Mutations in a nanobody designed against an ArsR family regulator

The target, an ArsR family transcriptional regulator from the PVC group: MAPNALLQSNRLFKAFADPTRLRILNLLRARQLCVCELIAVLKLPQSTVSRHLAYLKRAGLVDSWEEGARANYRLAKPGGKLHQALLGCVGTCLGDEVGQFKVDRQALLEKAIRC

The starting nanobody: QVQLVESGGGSVQAGGSLRLSCAASGVTSSNIIMGWFRQAPGKQREFVAAIDVSNGDLYYADSVKGRFTITRDNAKNTMYLQMDSLKPEDTAVYYCNAIVIYPGYYSAEYWGQGTQVTVSS

Co-folded model of the target and the binder:
């Protein structure tokens, strides 16, 4: 029985299988971001963004830390081959196929504030 | 280690053109986002244009779209900004910027020294 290996793989695929989480992962590919930056770019309610970030953290895809009242996030170091390959695919496989990723990057580049 | 060197700035009359260059050295990753920002006296630094080298995506601020063109020479690791139909409001110090993404999914941000562009009416 290898339910732990399949279960862990299933958790990784499920964590990537959401449009909002894919947008978050793509934005974090270039640098760490605070929740305020993510909310501003994604244009989603704070509760929605926070829920997805918690999901990504439980799945081992992001790390977080607090600086005063700001919550910061970055991509976690890949823990295995599947994790590495899926993150790579967000950047290379989806880049020119997903128009929303370009919109998100444009919005982040235009922000004056860096948390 | 990574260094960005801008060139091509100068003075031109409104309606004129200039071409900025940014030579990057010490870059060991093809996973890089390069771009231009500018800062006019008394204003905050603002985004101008960028290229994601990994997938070829191009980004432009609305204020320059249609007038400026960003390109890259992969062989020379040099980025260019062709600035046409220049206006006095384009007067600023222009900075080259690069975000290098390394295999461990950590990144570092680098800035050039800046080059002055002056557009007179």
């Amino acid at each position: 029985m290898a339910p732990n290996a399949l279960l862990q793989s299933n958790r990784l695929f499920k964590a990537f299988a959401d449009p909002t989480r894919l947008r978050i992962l793509n934005l974090l590919r270039a640098r760490q971001l605070c929740v305020c930056e993510l909310i501003a770019v994604l244009k989603l309610p704070q509760s929605t963004v926070s829920r997805h970030l918690a999901y990504l953290k439980r799945a081992g895809l992001v790390d977080s830390w607090e600086e005063g009242a700001r919550a910061n996030y970055r991509l976690a170091k890949p823990g295995g081959k599947l994790h590495q390959a899926l993150l790579g695919c967000v950047g290379t496989c989806l880049g020119d196929e997903v128009g929303q990723f370009k919109v998100d990057r444009q919005a982040l580049l235009e922000k004056a504030i860096r948390c | 280690q990574v260094q960005l060197v801008e060139s091509g700035g100068g003075s031109v009359q409104a309606g004129g053109s200039l071409r900025l260059s940014c030579a990057a050295s010490g870059v060991t990753s093809s996973n890089i986002i390069m771009g231009w920002f500018r800062q006019a006296p008394g204003k905050q630094r603002e985004f101008v244009a960028a290229i994601d080298v990994s997938n070829g995506d191009l980004y432009y601020a609305d204020s320059v779209k249609g007038r400026f063109t960003i390109t890259r020479d992969n062989a020379k690791n040099t980025m260019y900004l062709q600035m046409d139909s220049l206006k006095p409001e384009d007067t600023a110090v222009y900075y080259c910027n690069a975000i290098v993404i390394y295999p461990g999914y950590y990144s570092a941000e680098y800035w050039g020294q800046g080059t002055q562009v002056t557009v007179s009416s």

The site was largely helical. Nanobody CDR2 and nearby framework lay along the target helix from K102 to E110, while CDR1 and CDR3 faced target R29 and A30, with CDR3 reaching L75, P78 and L87. Numbering is sequential along each chain, with no antibody scheme applied. All structures and effects on binding are a prediction model's estimates, and none was measured. Each mutant was compared with the parent sequence, the best design up to that point.

1. What Y59A did, basically, was cut predicted binding sharply. The CDR2 tyrosine had rested against target K102, R105, Q106 and L109, and the alanine mutant could not be placed reliably. A methyl group probably could not replace a ring spread across leucine and the aliphatic stems of long polar side chains.

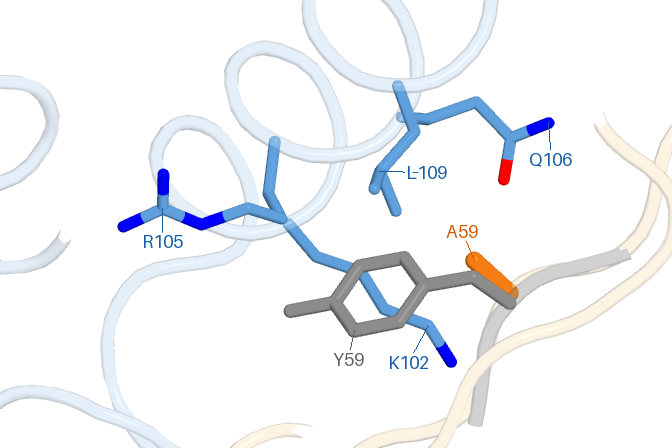
Y59A on the parent pose, with the old side chain gray, the new one orange, and target K102, R105, Q106 and L109 blue. In every panel, a dashed line is a polar contact in that particular model; a bond that most other predictions lack is treated as absent in the text.

2. S107H left the nanobody a weaker binder in the model. The CDR3 serine had hydrogen-bonded to the backbone of target A30. Histidine lay against A30, R31 and Q32 and bonded to the Q32 backbone instead. Nanobody D52 gained a salt bridge to target R105, while nanobody L58 lost its backbone bond to target K102. A small hydroxyl may have fitted better than a ring.

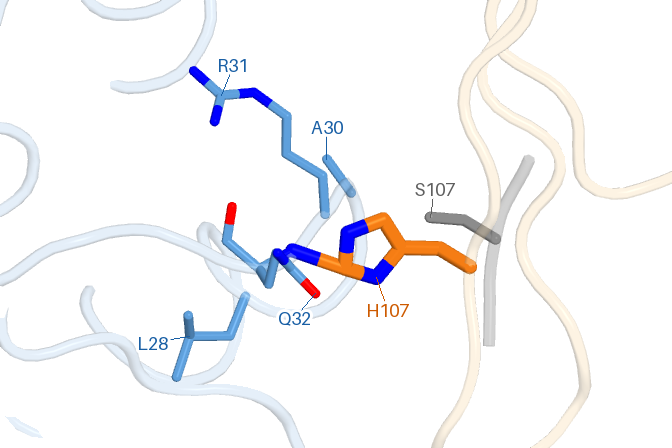
S107H beside target A30, R31 and Q32.

3. With I99V, predicted binding was likely better than that of the parent sequence. Both side chains at this CDR3 position touched target A30, so the contacts did not explain the gain. Valine, one carbon shorter, may have sat more comfortably. I99V was carried forward.

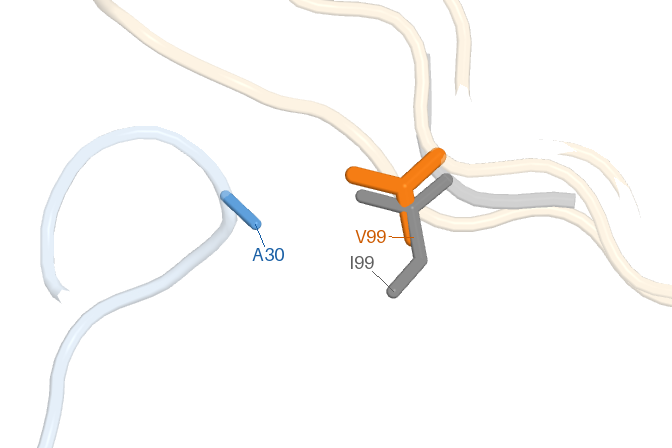
I99V beside target A30.

4. What S54L did was greatly reduce modelled binding. The CDR2 serine had only grazed target R29, whereas leucine leaned on target T92. That contact alone did not account for the loss, though the hydrophobic bulk may have disturbed the loop's fit.

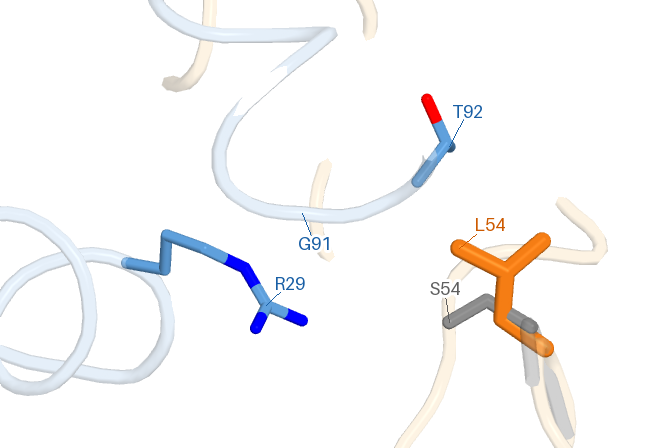
S54L with target R29, G91 and T92.

5. P103R made the nanobody a stronger predicted binder. The CDR3 proline had scarcely reached target Q84, but arginine hydrogen-bonded to it through the backbone. Nanobody Y105 gained contact with target K77, while losing L87 and its bond to the G88 backbone. Removing proline frees a backbone NH and loosens a loop, which may have mattered more than the charge. P103R was retained.

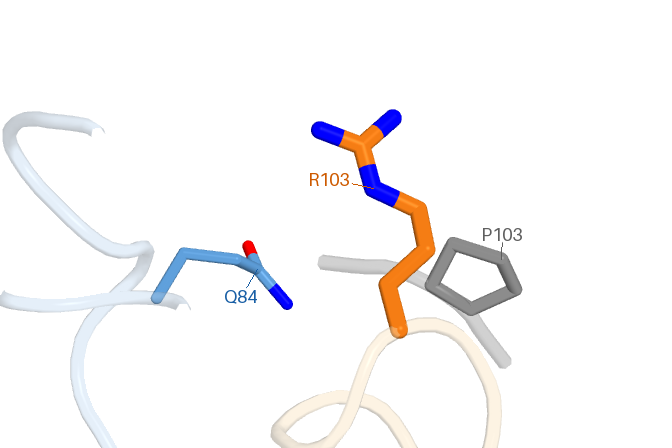
P103R beside target Q84.

6. For N31D with G104D, computed binding likely exceeded that of the parent sequence. In CDR1, a hydrogen bond to target R29 became a salt bridge. In CDR3, where glycine had made only glancing contacts, aspartate formed another salt bridge to R29, hydrogen-bonded to target Q84 and lay against L87 and G88. Carboxylates complement arginine well, but the gain could not be assigned to either mutation alone. Both entered the parent sequence.

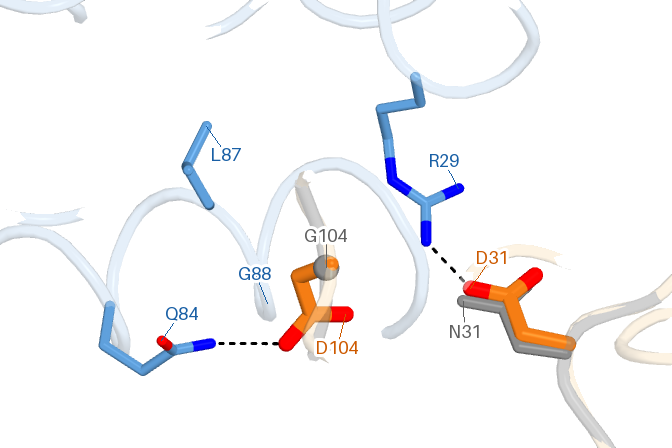
N31D and G104D with target R29, Q84, L87 and G88.

7. The effect of Y105S was to reduce predicted binding. The CDR3 tyrosine had covered target L75, K77 and P78, and serine reached only L75. Nanobody D104 also lost its contacts with target R29, Q84 and L87, suggesting that the ring had helped position its neighbour.

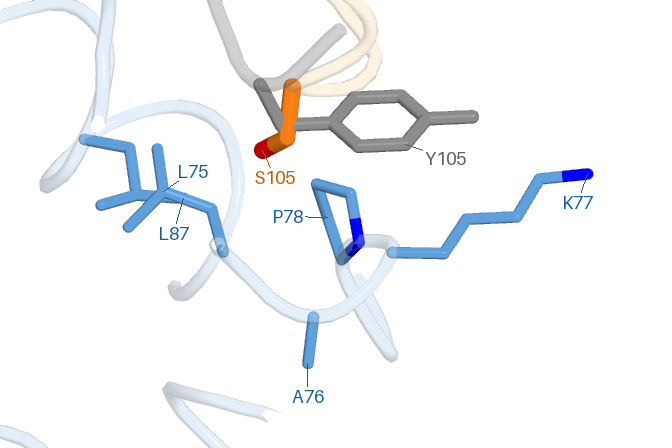
Y105S with target L75, K77, P78 and L87.

8. Y105T with S107Y left a far weaker binder in the prediction, with no dependable binding geometry. The pair replaced both the ring on target L75, K77 and P78 and the serine bonded to the target A30 backbone. Either CDR3 change, or their combination, could have been responsible.

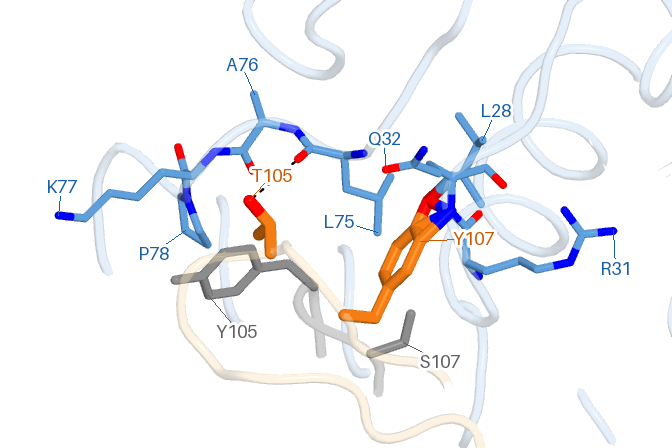
Y105T and S107Y with target R31, Q32, L75, K77 and P78.

9. With Y105E, modelled binding was likely worse than that of the parent sequence. Glutamate traded the ring's packing for a salt bridge to target K77. Nanobody Y106 gained contact with target R74 and K77, and nanobody S107 bonded to the target R29 backbone, but nanobody D104 lost target R29, L87 and G88. Charge pairing apparently could not replace a broad aromatic surface.

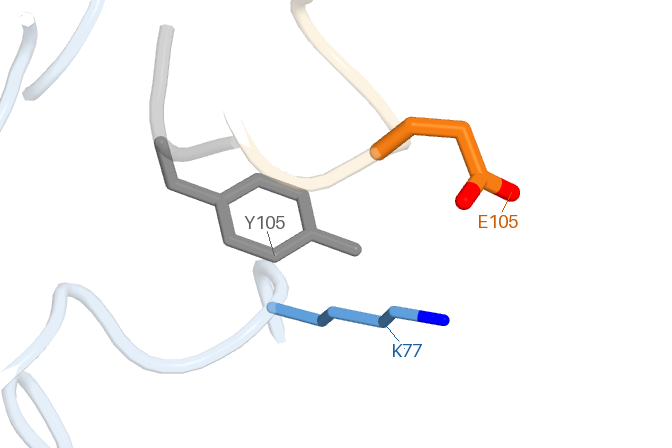
Y105E beside target K77, with the parent laid onto the mutant's pose.

10. What Y59K did, in essence, was lower predicted binding severely, leaving no credible pose. Lysine offered length but no flat face for target L109, and its charge may also have been unwelcome near target K102 and R105.

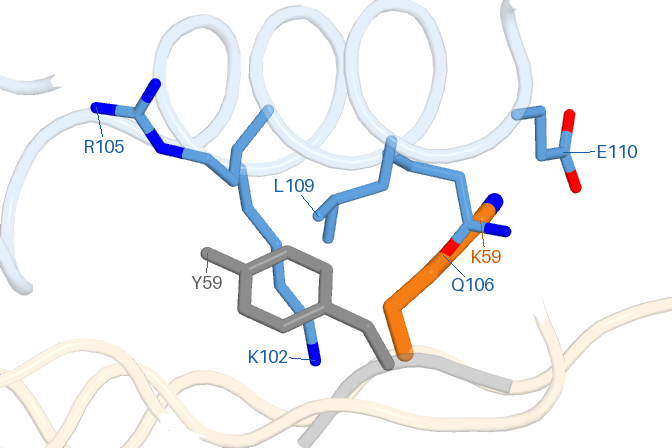
Y59K on the parent pose, with target K102, R105, Q106 and L109.

11. S107Y alone left the nanobody a weaker computed binder. Like histidine, tyrosine touched target A30 and R31 and exchanged the bond to the A30 backbone for one to the Q32 backbone. Nanobody D62 gained a backbone bond to target E110, and nanobody N55 lost contact with target D96. Both rings thus altered distant contacts, perhaps by nudging the whole nanobody.

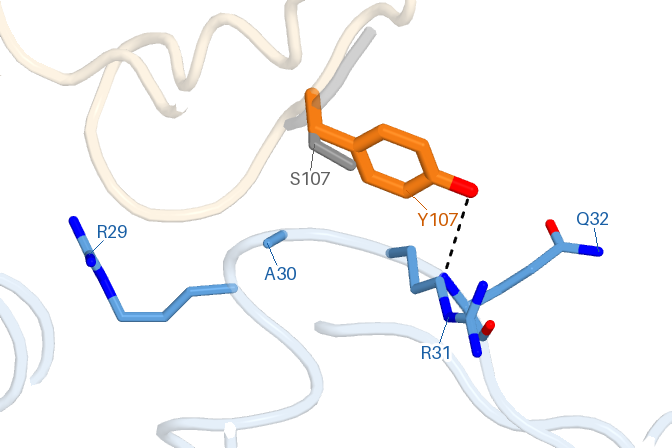
S107Y beside target A30, R31 and Q32.

12. For D104N, predicted binding was probably on a par with the parent sequence, which was kept. Asparagine still lay against target L87 and G88 but lacked the R29 salt bridge and Q84 hydrogen bond, while nanobody Q44 gained contact with target I113. The charge at this position therefore seemed dispensable, at least with nanobody D31 present.

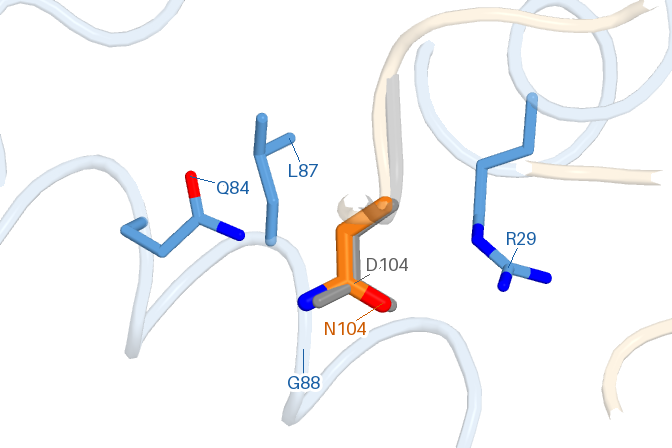
D104N with target R29, Q84, L87 and G88.

13. What D57W did was leave modelled binding essentially as it was, and it was not adopted. The CDR2 aspartate had touched target K102, and tryptophan extended this to G95, D96 and F101. The added surface may have merely offset burying polar groups or removing an acid near lysine.

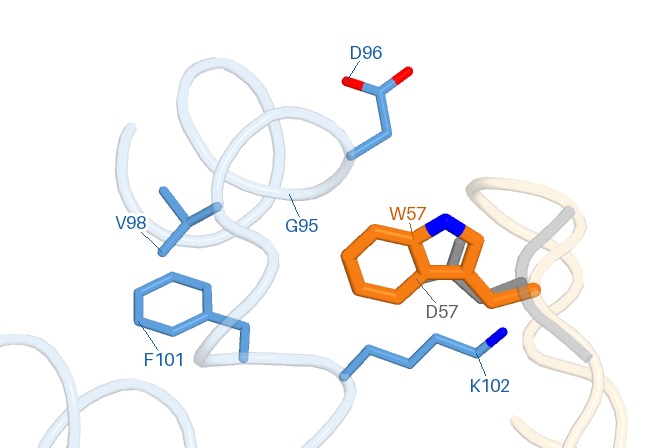
D57W with target G95, D96, F101 and K102.

14. Y59Q left a much weaker predicted binder whose position on the target was uncertain. Glutamine is neutral, so repulsion could not be the common cause of the losses at this position. Alanine, lysine and glutamine all lacked the ring that had spanned target K102, R105, Q106 and L109.

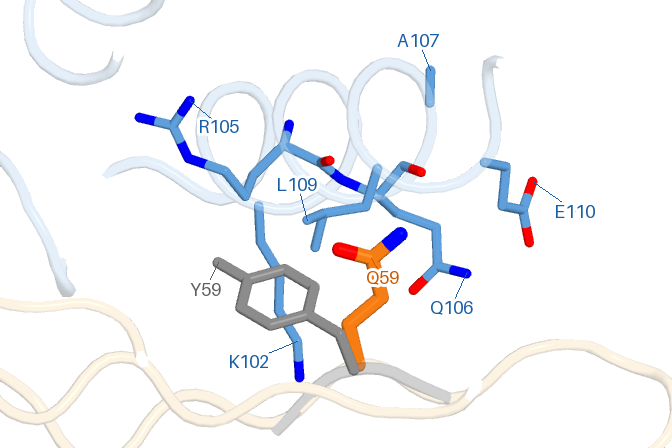
Y59Q on the parent pose, with target K102, R105, Q106 and L109.

15. With A50W and Y59F together, computed binding was likely far below that of the parent sequence, and no convincing complex emerged. The CDR2 alanine had just brushed target L109, so tryptophan may have crowded the helix. Phenylalanine kept the ring but dropped the hydroxyl, a loss whose separate cost remained unknown.

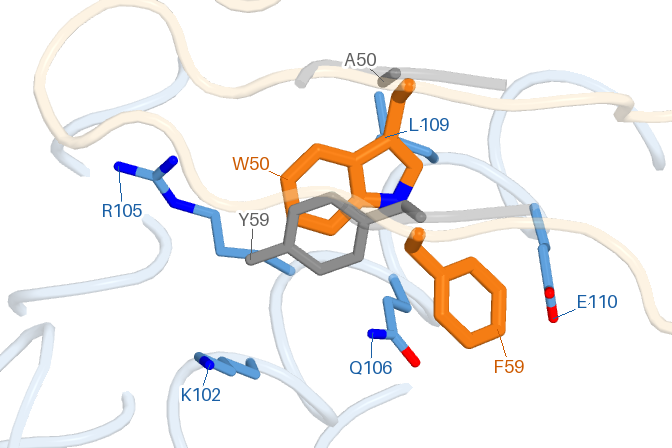
A50W and Y59F with target K102, R105, Q106 and L109.

16. R103K left an about equally good binder in the model, and arginine stayed. Lysine preserved the backbone hydrogen bond to target Q84, consistent with a contact that needed no guanidinium group. Since both residues are basic, the role of charge remained open.

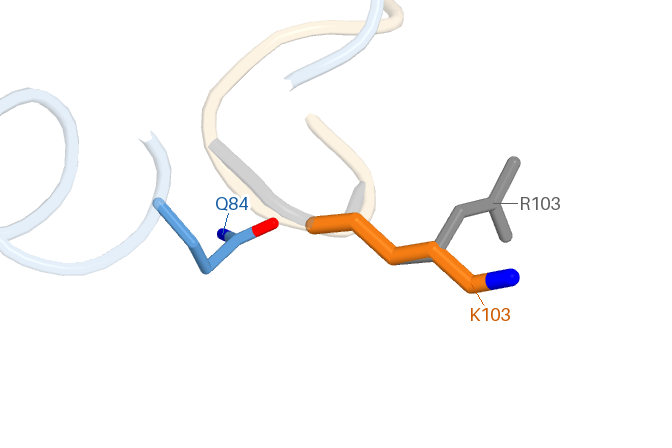
R103K beside target Q84.

17. For Y105G, predicted binding likely fell short of the parent sequence. Glycine made only faint contact with target L75 and P78, and nanobody D104 again lost target R29, Q84 and L87. As with serine and glutamate, removing the ring seemed to cost packing and unsettle the loop.

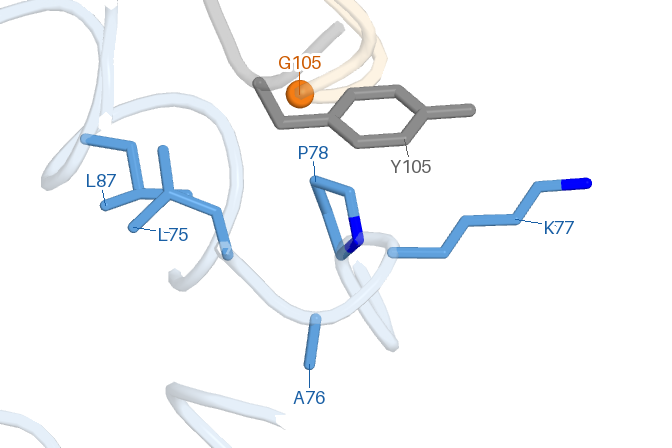
Y105G with target L75, K77, P78 and L87.

The best design carried N31D, I99V, P103R and G104D. It was predicted to bind far better than the starting nanobody, with a confidently modelled interface.

Its sequence: QVQLVESGGGSVQAGGSLRLSCAASGVTSSDIIMGWFRQAPGKQREFVAAIDVSNGDLYYADSVKGRFTITRDNAKNTMYLQMDSLKPEDTAVYYCNAVVIYRDYYSAEYWGQGTQVTVSS

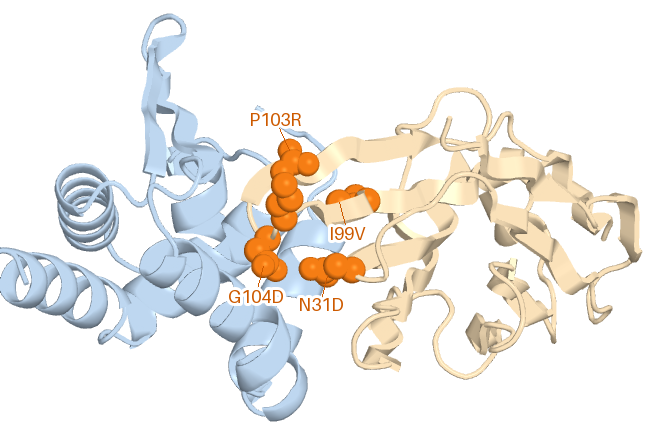
The final complex, with the target pale blue, the nanobody pale orange and the mutated side chains as orange spheres.

The predictions favored two aromatic anchors on the nanobody: Y59 across target K102, R105, Q106 and L109, and Y105 over target L75, K77 and P78. Near target A30, they preferred compact nanobody residues, valine at 99 and serine at 107. Target R29 was well served by nanobody D31 and D104, although asparagine did about as well at 104. At nanobody 103, arginine or lysine supplied a backbone bond to target Q84. Nanobody F47 on target L109 and E110, I101 on target R29 and A30, and E109 paired with target R114 also contributed contacts but were never varied.

The predictions argued against small or nonaromatic polar replacements for either anchor, rings at nanobody 107, leucine at 54, and A50W combined with Y59F. Extra contacts, even a new salt bridge, did not by themselves improve predicted binding.